Engineer: The target is a putative sensory transduction regulator from Micrococcales, with this sequence: MTRPGAGWVTRVRRAARGRGAGRAEPPERPTPLTTERVAAELARRGYHFRTSPGQITGTWDGHRVWFRLLGDENEILQVRGRWGDDLPAERRTVLLRAVNDWNRDRRWPRAHVEESDDRLTVWAEVSVDYEQGATSLQLEQTVTCGLASSIAFFESVDGLVALG

The starting design is an 81-residue minibinder: MESLREQALKVIREMIKKFKESNGSSEDSDEEKERLYEEARKELDKVFKENGYDLDPSGSNKPPLLFDKLMFVFYQLLFFF

Backbone model:
Amino acid sequence: MTRPGAGWVTRVRRAARGRGAGRAEPPERPTPLTTERVAAELARRGYHFRTSPGQITGTWDGHRVWFRLLGDENEILQVRGRWGDDLPAERRTVLLRAVNDWNRDRRWPRAHVEESDDRLTVWAEVSVDYEQGATSLQLEQTVTCGLASSIAFFESVDGLVALG
Amino acid sequence: MESLREQALKVIREMIKKFKESNGSSEDSDEEKERLYEEARKELDKVFKENGYDLDPSGSNKPPLLFDKLMFVFYQLLFFF
Repeated sequence: MTRPGAGWVTRVRRAARGRGAGRAEPPERPTPLTTERVAAELARRGYHFRTSPGQITGTWDGHRVWFRLLGDENEILQVRGRWGDDLPAERRTVLLRAVNDWNRDRRWPRAHVEESDDRLTVWAEVSVDYEQGATSLQLEQTVTCGLASSIAFFESVDGLVALG
Repeated sequence: MESLREQALKVIREMIKKFKESNGSSEDSDEEKERLYEEARKELDKVFKENGYDLDPSGSNKPPLLFDKLMFVFYQLLFFF
């Protein structure tokens, strides 16, 4: 379940590739997202991951990341990350401030803190709606943006946690 | 000797220069921005291949995210500047 879900989807409404590139080769047509397409891109990059229906998971820099297909037509590609381990509740004020500052100042990822049983979990999310499908380039870009932006946010959290 | 990081940064700096020289103040051509992104990706792929970066059979995702981070910086320049 995506806790912050409804307002966090980046919409892509442009055609995946414009016509008129002036080349003999036609532009790639968008095609539906599949778990196999996402796995192929991660494998091309040499990443280690596990696949299950509708999602892929792996660990980058000690942080768990999920790639999920959402929506009734699997039209949404979500990259969701979890910072390392949970944190003690005494970190709440510092983490909430950092998350709020990040979300105000940066487009990606959308970050939030989840609290349960006096433990805090720090989440990052990039979700893109490909209502007409995605080209290979669009899929590559979403994977890149999801991983790079989430890890950048988590590096800022690393710095805050190291101070305490 | 140039490190992998120095070679990769050089690619991205040259691609930023190409963007600015191609009337980069015009943000209206998504086709041109995607073309520049593909070119940068191809050039960066060459650098990584030349430095012997292949799949790591140990299965660790600890290889540097340098490729992803640099491509993300360039992506942001192309599509959000």

How does it sit on the target?

Analyst: The structures and binding effects here are all model predictions, so experiments might show something different. The binder's third helix lays Leu65, Phe72, Tyr75 and Phe80 along a largely nonpolar target surface that includes Trp60, Trp108 and Cys145, while binder Asp68 pairs with target Arg45. The second helix covers target Leu137 and forms salt bridges from Asp30 to target Arg14 and from Arg41 to target Glu140.

Engineer: Call the best design so far the parent. What happens in a step with alanine in place of Glu38 and threonine in place of Leu65?

Analyst: The pair is predicted to be severely damaging. In the parent, Glu38 rests on target Leu137, and Leu65 sits among target Tyr47, Trp60 and Ile151. The variant has no reliable placement. Both side chains shrink, so lost packing is a plausible cause, though the two effects cannot be separated.

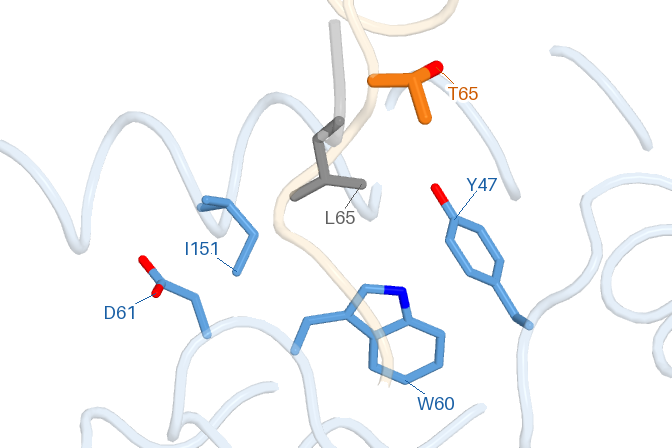
Threonine in place of Leu65 near target Tyr47, Trp60 and Ile151, with the old side chain gray, the new one orange and target residues blue. Throughout, dashed lines are the polar contacts of just the one model drawn; some don't hold up in repeat predictions, and the text doesn't count them.

Engineer: What about asparagine in place of Asp30 and glutamate in place of Tyr75?

Analyst: That is far inferior by the score, and its pose is uncertain. Asparagine lacks the charge that pairs Asp30 with target Arg14. Tyr75 lies against target Trp108, Gln141 and Cys145, where a carboxylate is probably a poor substitute for an aromatic ring.

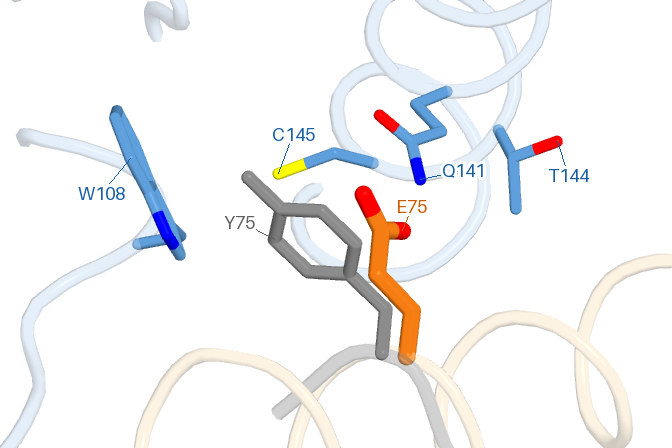
Glutamate in place of Tyr75, with target Trp108, Gln141 and Cys145.

Engineer: And asparagine in place of Asp30 with lysine in place of Glu34?

Analyst: The predicted effect is negative. The charge facing target Arg14 is again removed, and Glu34, which touches target Leu137, turns positive. A less acidic second helix may be a poorer match for the target's nearby arginine, but there is no trustworthy pose to confirm that.

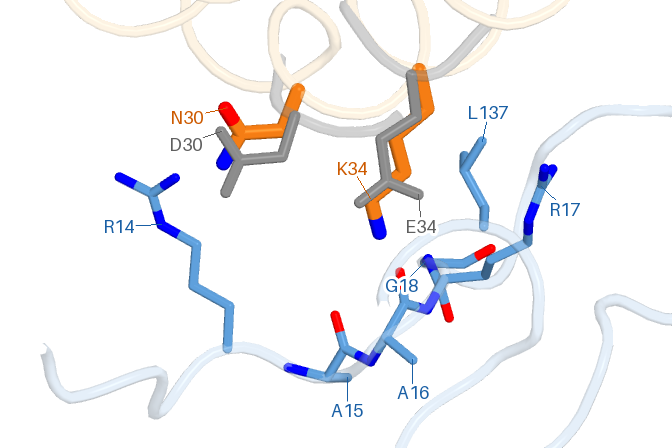
Lysine in place of Glu34 and asparagine in place of Asp30, overlaid on the parent's pose near target Arg14 and Leu137.

Engineer: How about aspartate in place of Glu34 and asparagine in place of Tyr75?

Analyst: This step is predicted to be damaging, and the binder's position is unresolved. Aspartate has less reach toward target Leu137, and asparagine offers target Trp108 much less surface than tyrosine does. Either loss could account for the result.

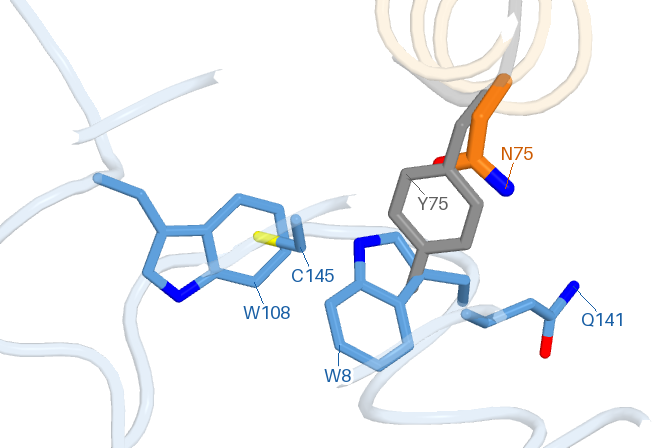
Asparagine in place of Tyr75, beside target Trp108, Gln141 and Cys145.

Engineer: Suppose phenylalanine goes in place of both Glu34 and Leu65.

Analyst: The variant is inferior by the score, so the starting design remains the parent. The mutations add bulk at positions facing target Leu137 and the patch around target Trp60. Without a dependable pose, it is unclear whether either ring fits, and neither can be blamed alone.

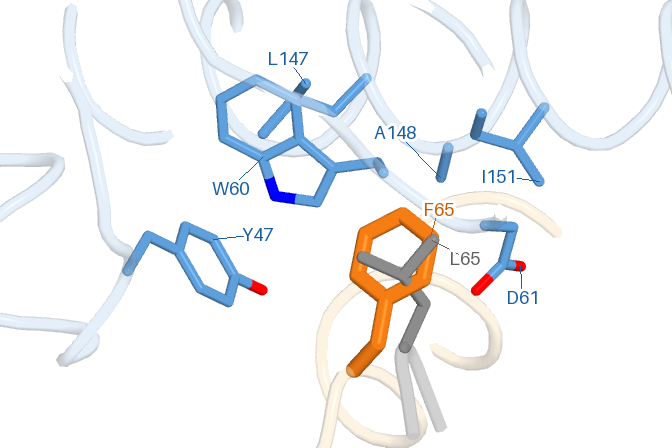
Phenylalanine in place of Leu65, among target Tyr47, Trp60 and Ile151.

Engineer: What does tyrosine in place of Phe79 do?

Analyst: It is far superior by the score and becomes the parent. Either ring at this third-helix position only grazes target Gln141, while elsewhere binder Tyr53 gains contact with target Arg45. The added hydroxyl may suit a partly exposed edge, but the contacts do not explain so large a gain.

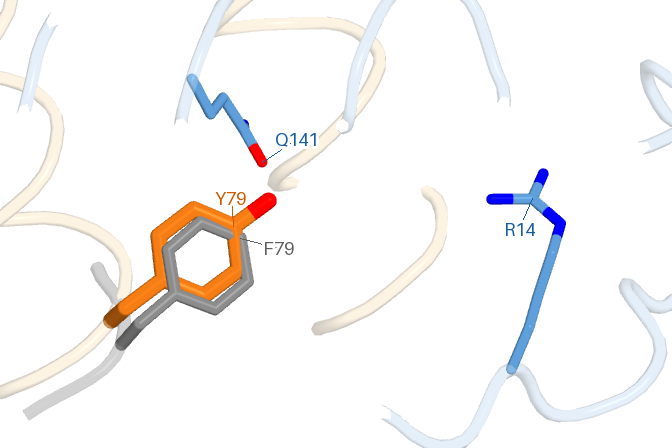
Tyrosine in place of Phe79, with target Arg14 and Gln141.

Engineer: On that parent, what about asparagine in place of Tyr37 and leucine in place of Pro64?

Analyst: The predicted effect is strongly negative. Tyr37 lies against target Leu137 and Gln141, which asparagine hardly reaches. In the loop, Leu64 keeps proline's contacts with target Tyr47 and adds target Gly46. Elsewhere, binder Tyr75 loses target Trp108 and binder Phe80 loses target Arg107. Removing the ring at 37 may loosen this whole region, though losing proline's rigidity could also matter.

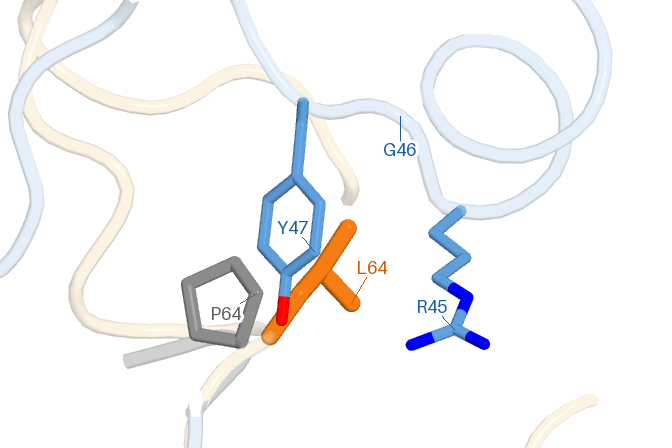
Leucine in place of Pro64, near target Arg45, Gly46 and Tyr47.

Engineer: And glutamine in place of Asn61?

Analyst: It is predicted to be tolerated, with no gain, so the parent stays. Asn61, in a loop, touches target Tyr47 and Trp60 and hydrogen-bonds to the backbone of target His48 and Thr59. Glutamine holds no lasting contact and the pose shifts, which suggests that those bonds are dispensable.

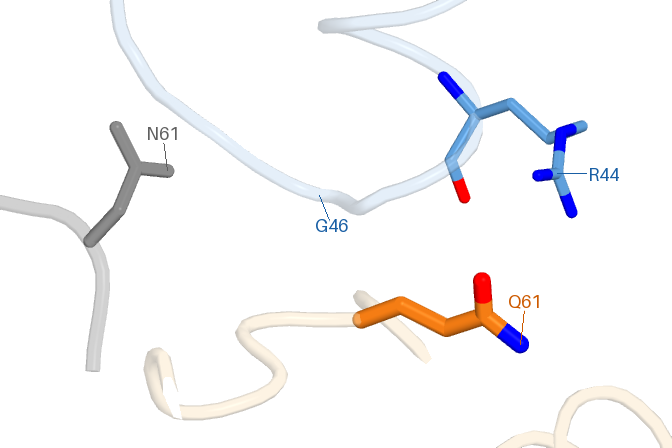
Glutamine in place of Asn61 near target Arg44 and Gly46, with the old binder overlaid on the new pose.

Engineer: What comes of glutamate in place of both Lys18 and Gln76?

Analyst: That step is predicted to be advantageous, and both mutations carry forward. Lys18, on the first helix, has no stable partner, whereas Glu18 nestles against target Gly7, Trp8 and Val9 and hydrogen-bonds to their backbone. A target helix begins there, and exposed backbone amides at a helix start generally welcome a carboxylate. The pose shifts, bringing binder Met15 onto target Pro4 and Trp8 while giving up some contacts around target Arg44 to Gly46. Position 76 has no steady contact before or after, so Glu18 is the likelier contributor, although this step does not isolate it.

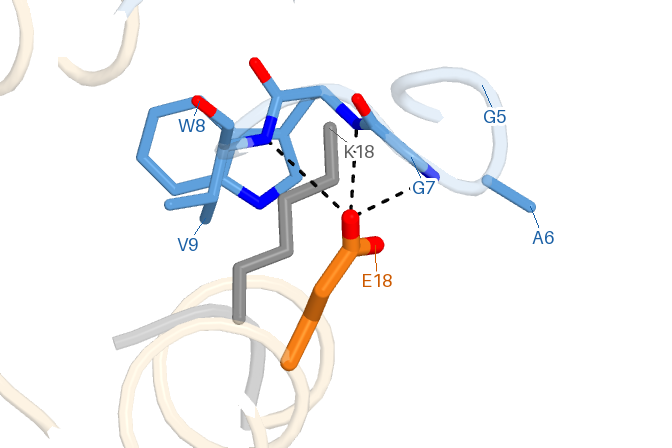
Glutamate in place of Lys18 near target Gly7, Trp8 and Val9, with the old binder overlaid on the new pose.

Engineer: How do aspartate in place of Glu31 and isoleucine in place of Leu36 fare?

Analyst: They are about level with the parent by the score and are not kept. Neither acid at 31 engages the target consistently. Leu36 touches target Trp8, Val9 and Val12, while isoleucine retains only Trp8, apparently enough for this part of the second helix.

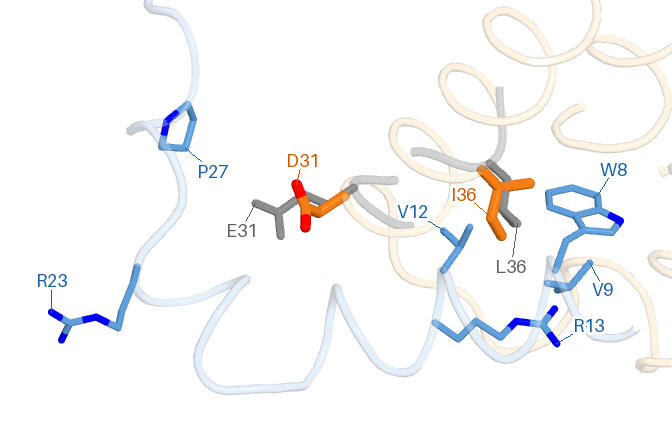
Isoleucine in place of Leu36 and aspartate in place of Glu31, with target residues including Trp8, Val9 and Val12.

Engineer: What about histidine in place of both Glu39 and Tyr75?

Analyst: The result is inferior by the score. His39 touches target Trp8 and Val12 just as glutamate does. His75 keeps target Trp108 and Cys145 but loses Gln141, and binder Phe80 also slips off that tryptophan. This points tentatively to the smaller, more polar ring at 75 filling its site less well.

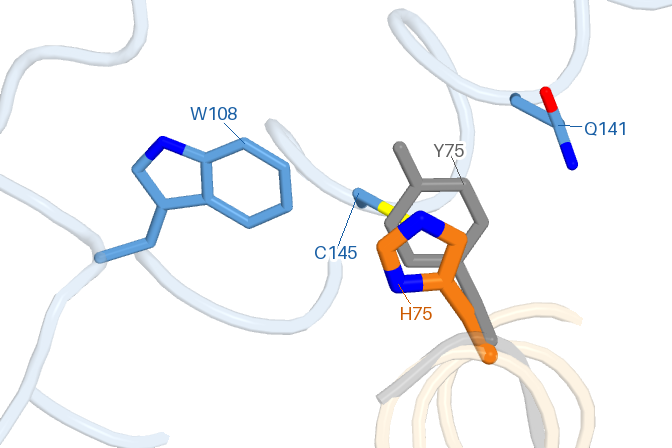
Histidine in place of Tyr75, beside target Trp108, Gln141 and Cys145.

Engineer: And aspartate in place of Glu14?

Analyst: The predicted effect is neutral, and the parent is unchanged. Either acid forms a salt bridge from the first helix to target Arg3, so the exact length seems unimportant.

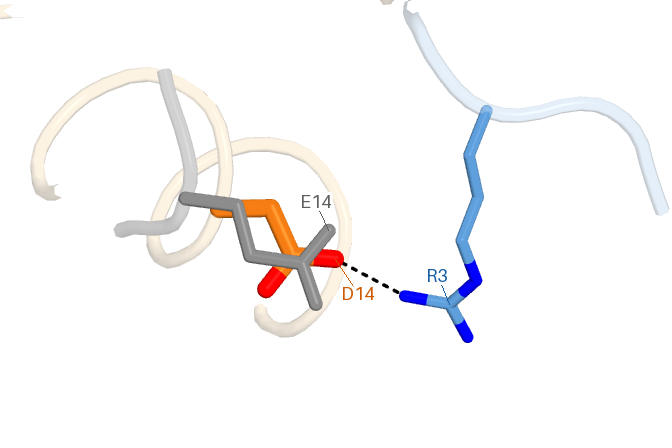
Aspartate in place of Glu14, with target Arg3.

Engineer: Take tryptophan in place of Glu14 with phenylalanine in place of Asp68.

Analyst: Together they are predicted to be highly damaging, with no credible pose. Glu14 can no longer pair by charge with target Arg3. Replacing Asp68 removes a salt bridge to target Arg45 and a hydrogen bond to target Tyr47, neither of which phenylalanine can reproduce. Those polar losses probably matter, but each mutation's share is unknown.

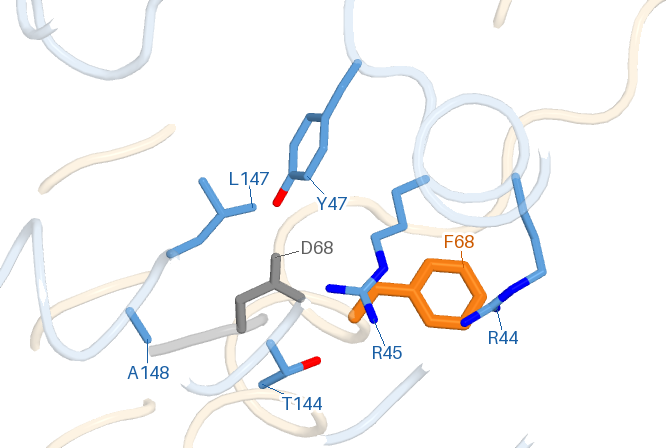
Phenylalanine in place of Asp68, overlaid on the parent's pose near target Arg45, Tyr47 and Thr144.

Engineer: What does lysine in place of Arg41 do?

Analyst: It is far inferior by the score. Arg41 lies against target Glu140 and forms a salt bridge with it, despite the like charge of target Arg44 nearby. Lysine keeps the charge, yet the variant cannot be placed reliably. The site seems to need arginine's reach or its broad, hydrogen-bonding guanidinium group.

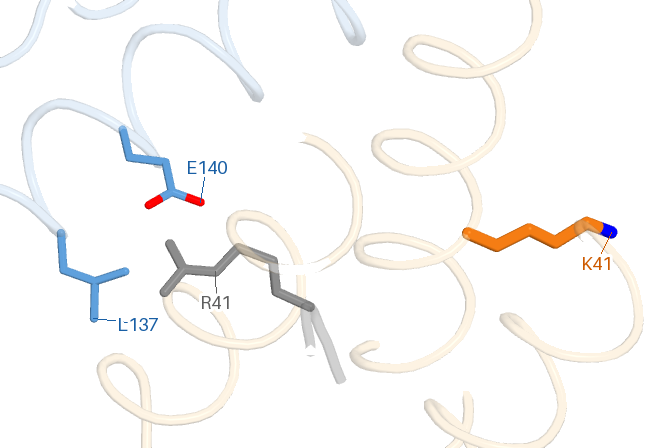
Lysine in place of Arg41, overlaid on the parent's pose beside target Leu137 and Glu140.

Engineer: And alanine in place of Lys10?

Analyst: This mutation is predicted to be tolerated but is not adopted. Neither side chain at this first-helix position holds on to the target, which fits the lack of change.

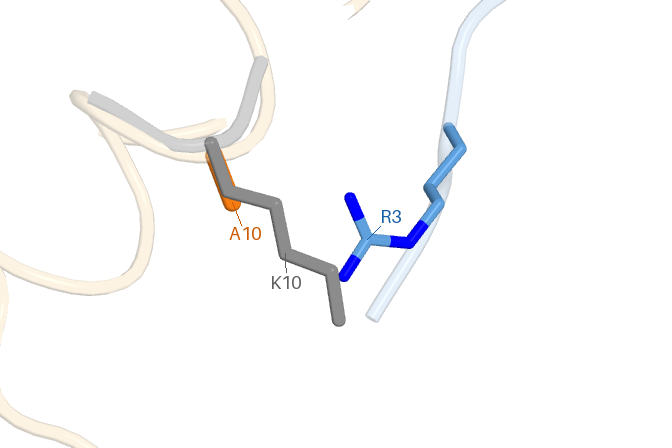
Alanine in place of Lys10, with target Arg3.

Engineer: How about leucine in place of Arg35 and phenylalanine in place of Leu65?

Analyst: The predicted effect is positive, and this becomes the parent. On the second helix, Arg35 touches only target Ala16, while leucine also reaches target Val12, Ala15 and Arg19. Phe65 keeps target Trp60 and Ile151 and adds Asp61, Leu147 and Ala148. Both plausibly improve nonpolar packing. Phe65 also appears in the inferior pairing with Phe34, so the difference may lie in its partner mutation or in the changed parent.

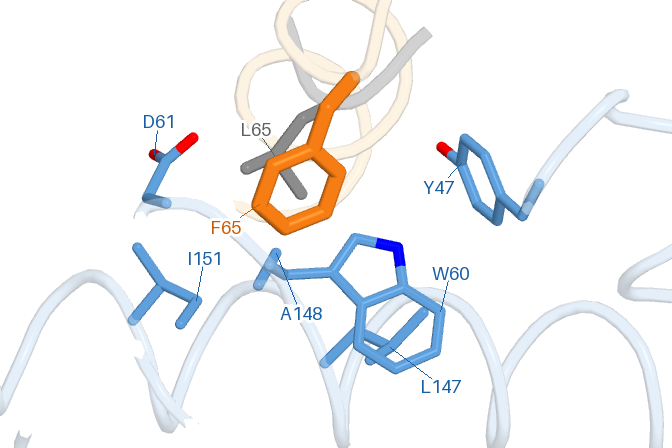
Phenylalanine in place of Leu65, among target Trp60, Leu147, Ala148 and Ile151.

Engineer: What happens with isoleucine in place of Phe80?

Analyst: It is predicted to be damaging. Phe80, at the end of the third helix, rests on target Arg107 and Trp108, and isoleucine maintains neither contact. A flat ring probably suits those planar side chains better than a shorter, branched group does.

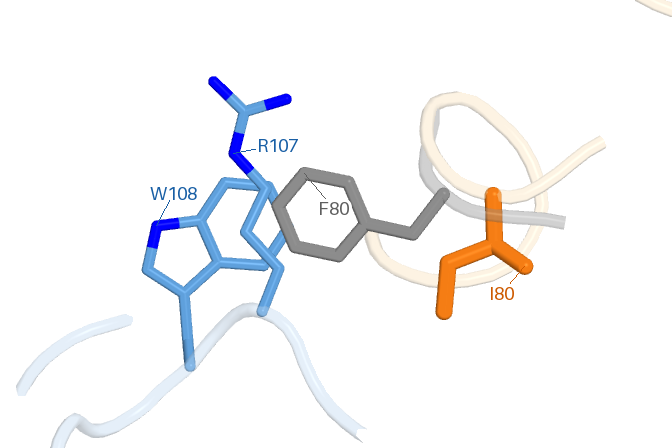
Isoleucine in place of Phe80, beside target Arg107 and Trp108.

Engineer: And alanine in place of Ser22, asparagine in place of Ser60 and histidine in place of Leu77?

Analyst: The combination is superior by the score, and all three are kept. Ser22, on the first helix, hydrogen-bonds to target Arg13. Alanine bonds to that residue through its backbone and also touches target Val9. Binder Gly24 gains a backbone bond to the same arginine, and binder Glu39 settles onto target Trp8 and Val12, though binder Glu18 loses some packing. Positions 60 and 77 have no persistent target contact either way. A closer fit around Ala22 is plausible, but the credit belongs to the set.

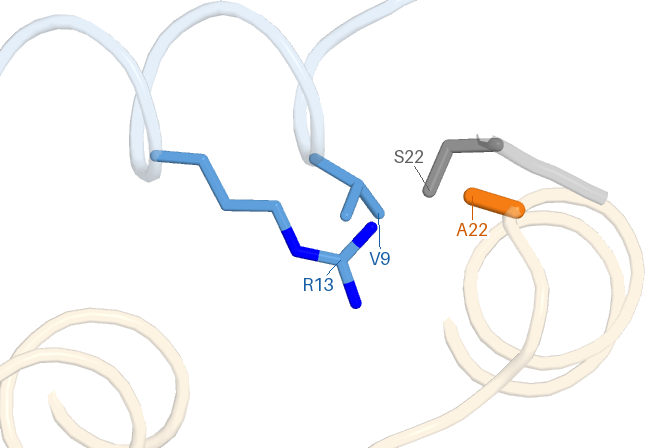
Alanine in place of Ser22, with target Val9 and Arg13.

Engineer: Which design is best overall?

Analyst: The one from that step, which is far superior to the start by the score and has a confidently predicted interface. It carries Glu18, Ala22, Leu35, Asn60, Phe65, Glu76, His77 and Tyr79: MESLREQALKVIREMIKEFKEANGSSEDSDEEKELLYEEARKELDKVFKENGYDLDPSGNNKPPFLFDKLMFVFYEHLYFF

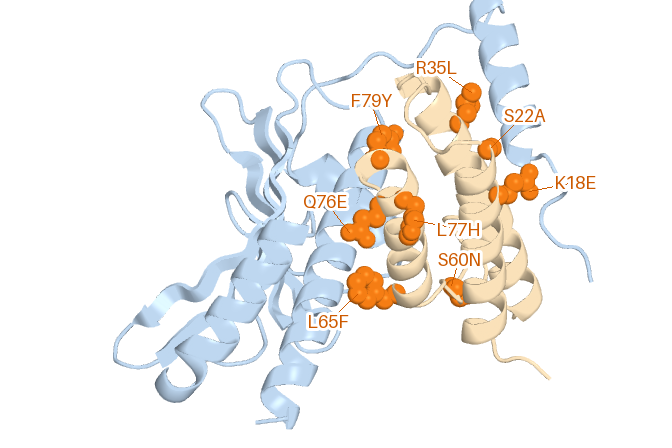
The whole final complex, with the target pale blue, the binder pale orange and side chains that differ from the start as orange spheres.

Engineer: So what does this target want from a binder?

Analyst: The predictions favor an aromatic face on the third helix: Phe65 by target Trp60 and Ile151, Phe72 over target Cys145 and Ala148, and Tyr75 and Phe80 against target Trp108. They also favor tyrosine at 79, for unclear reasons. Matched charges surround that face, most clearly Arg41 with target Glu140 and probably Asp68 with target Arg45, while Tyr37 covers target Leu137 and Gln141. At the target's N-terminal helix, they favor an acid at binder position 18 to meet the backbone, with nonpolar side chains at 22, 35 and 36 alongside.

Binder positions 10, 14, 31 and 61 appear to accept modest changes. The predictions argue against lysine at 41 and isoleucine at 80 and, on the weaker evidence of paired mutations, against smaller polar residues at 37, 65 or 75 and against swapping the acids at 14 and 68 for aromatic rings.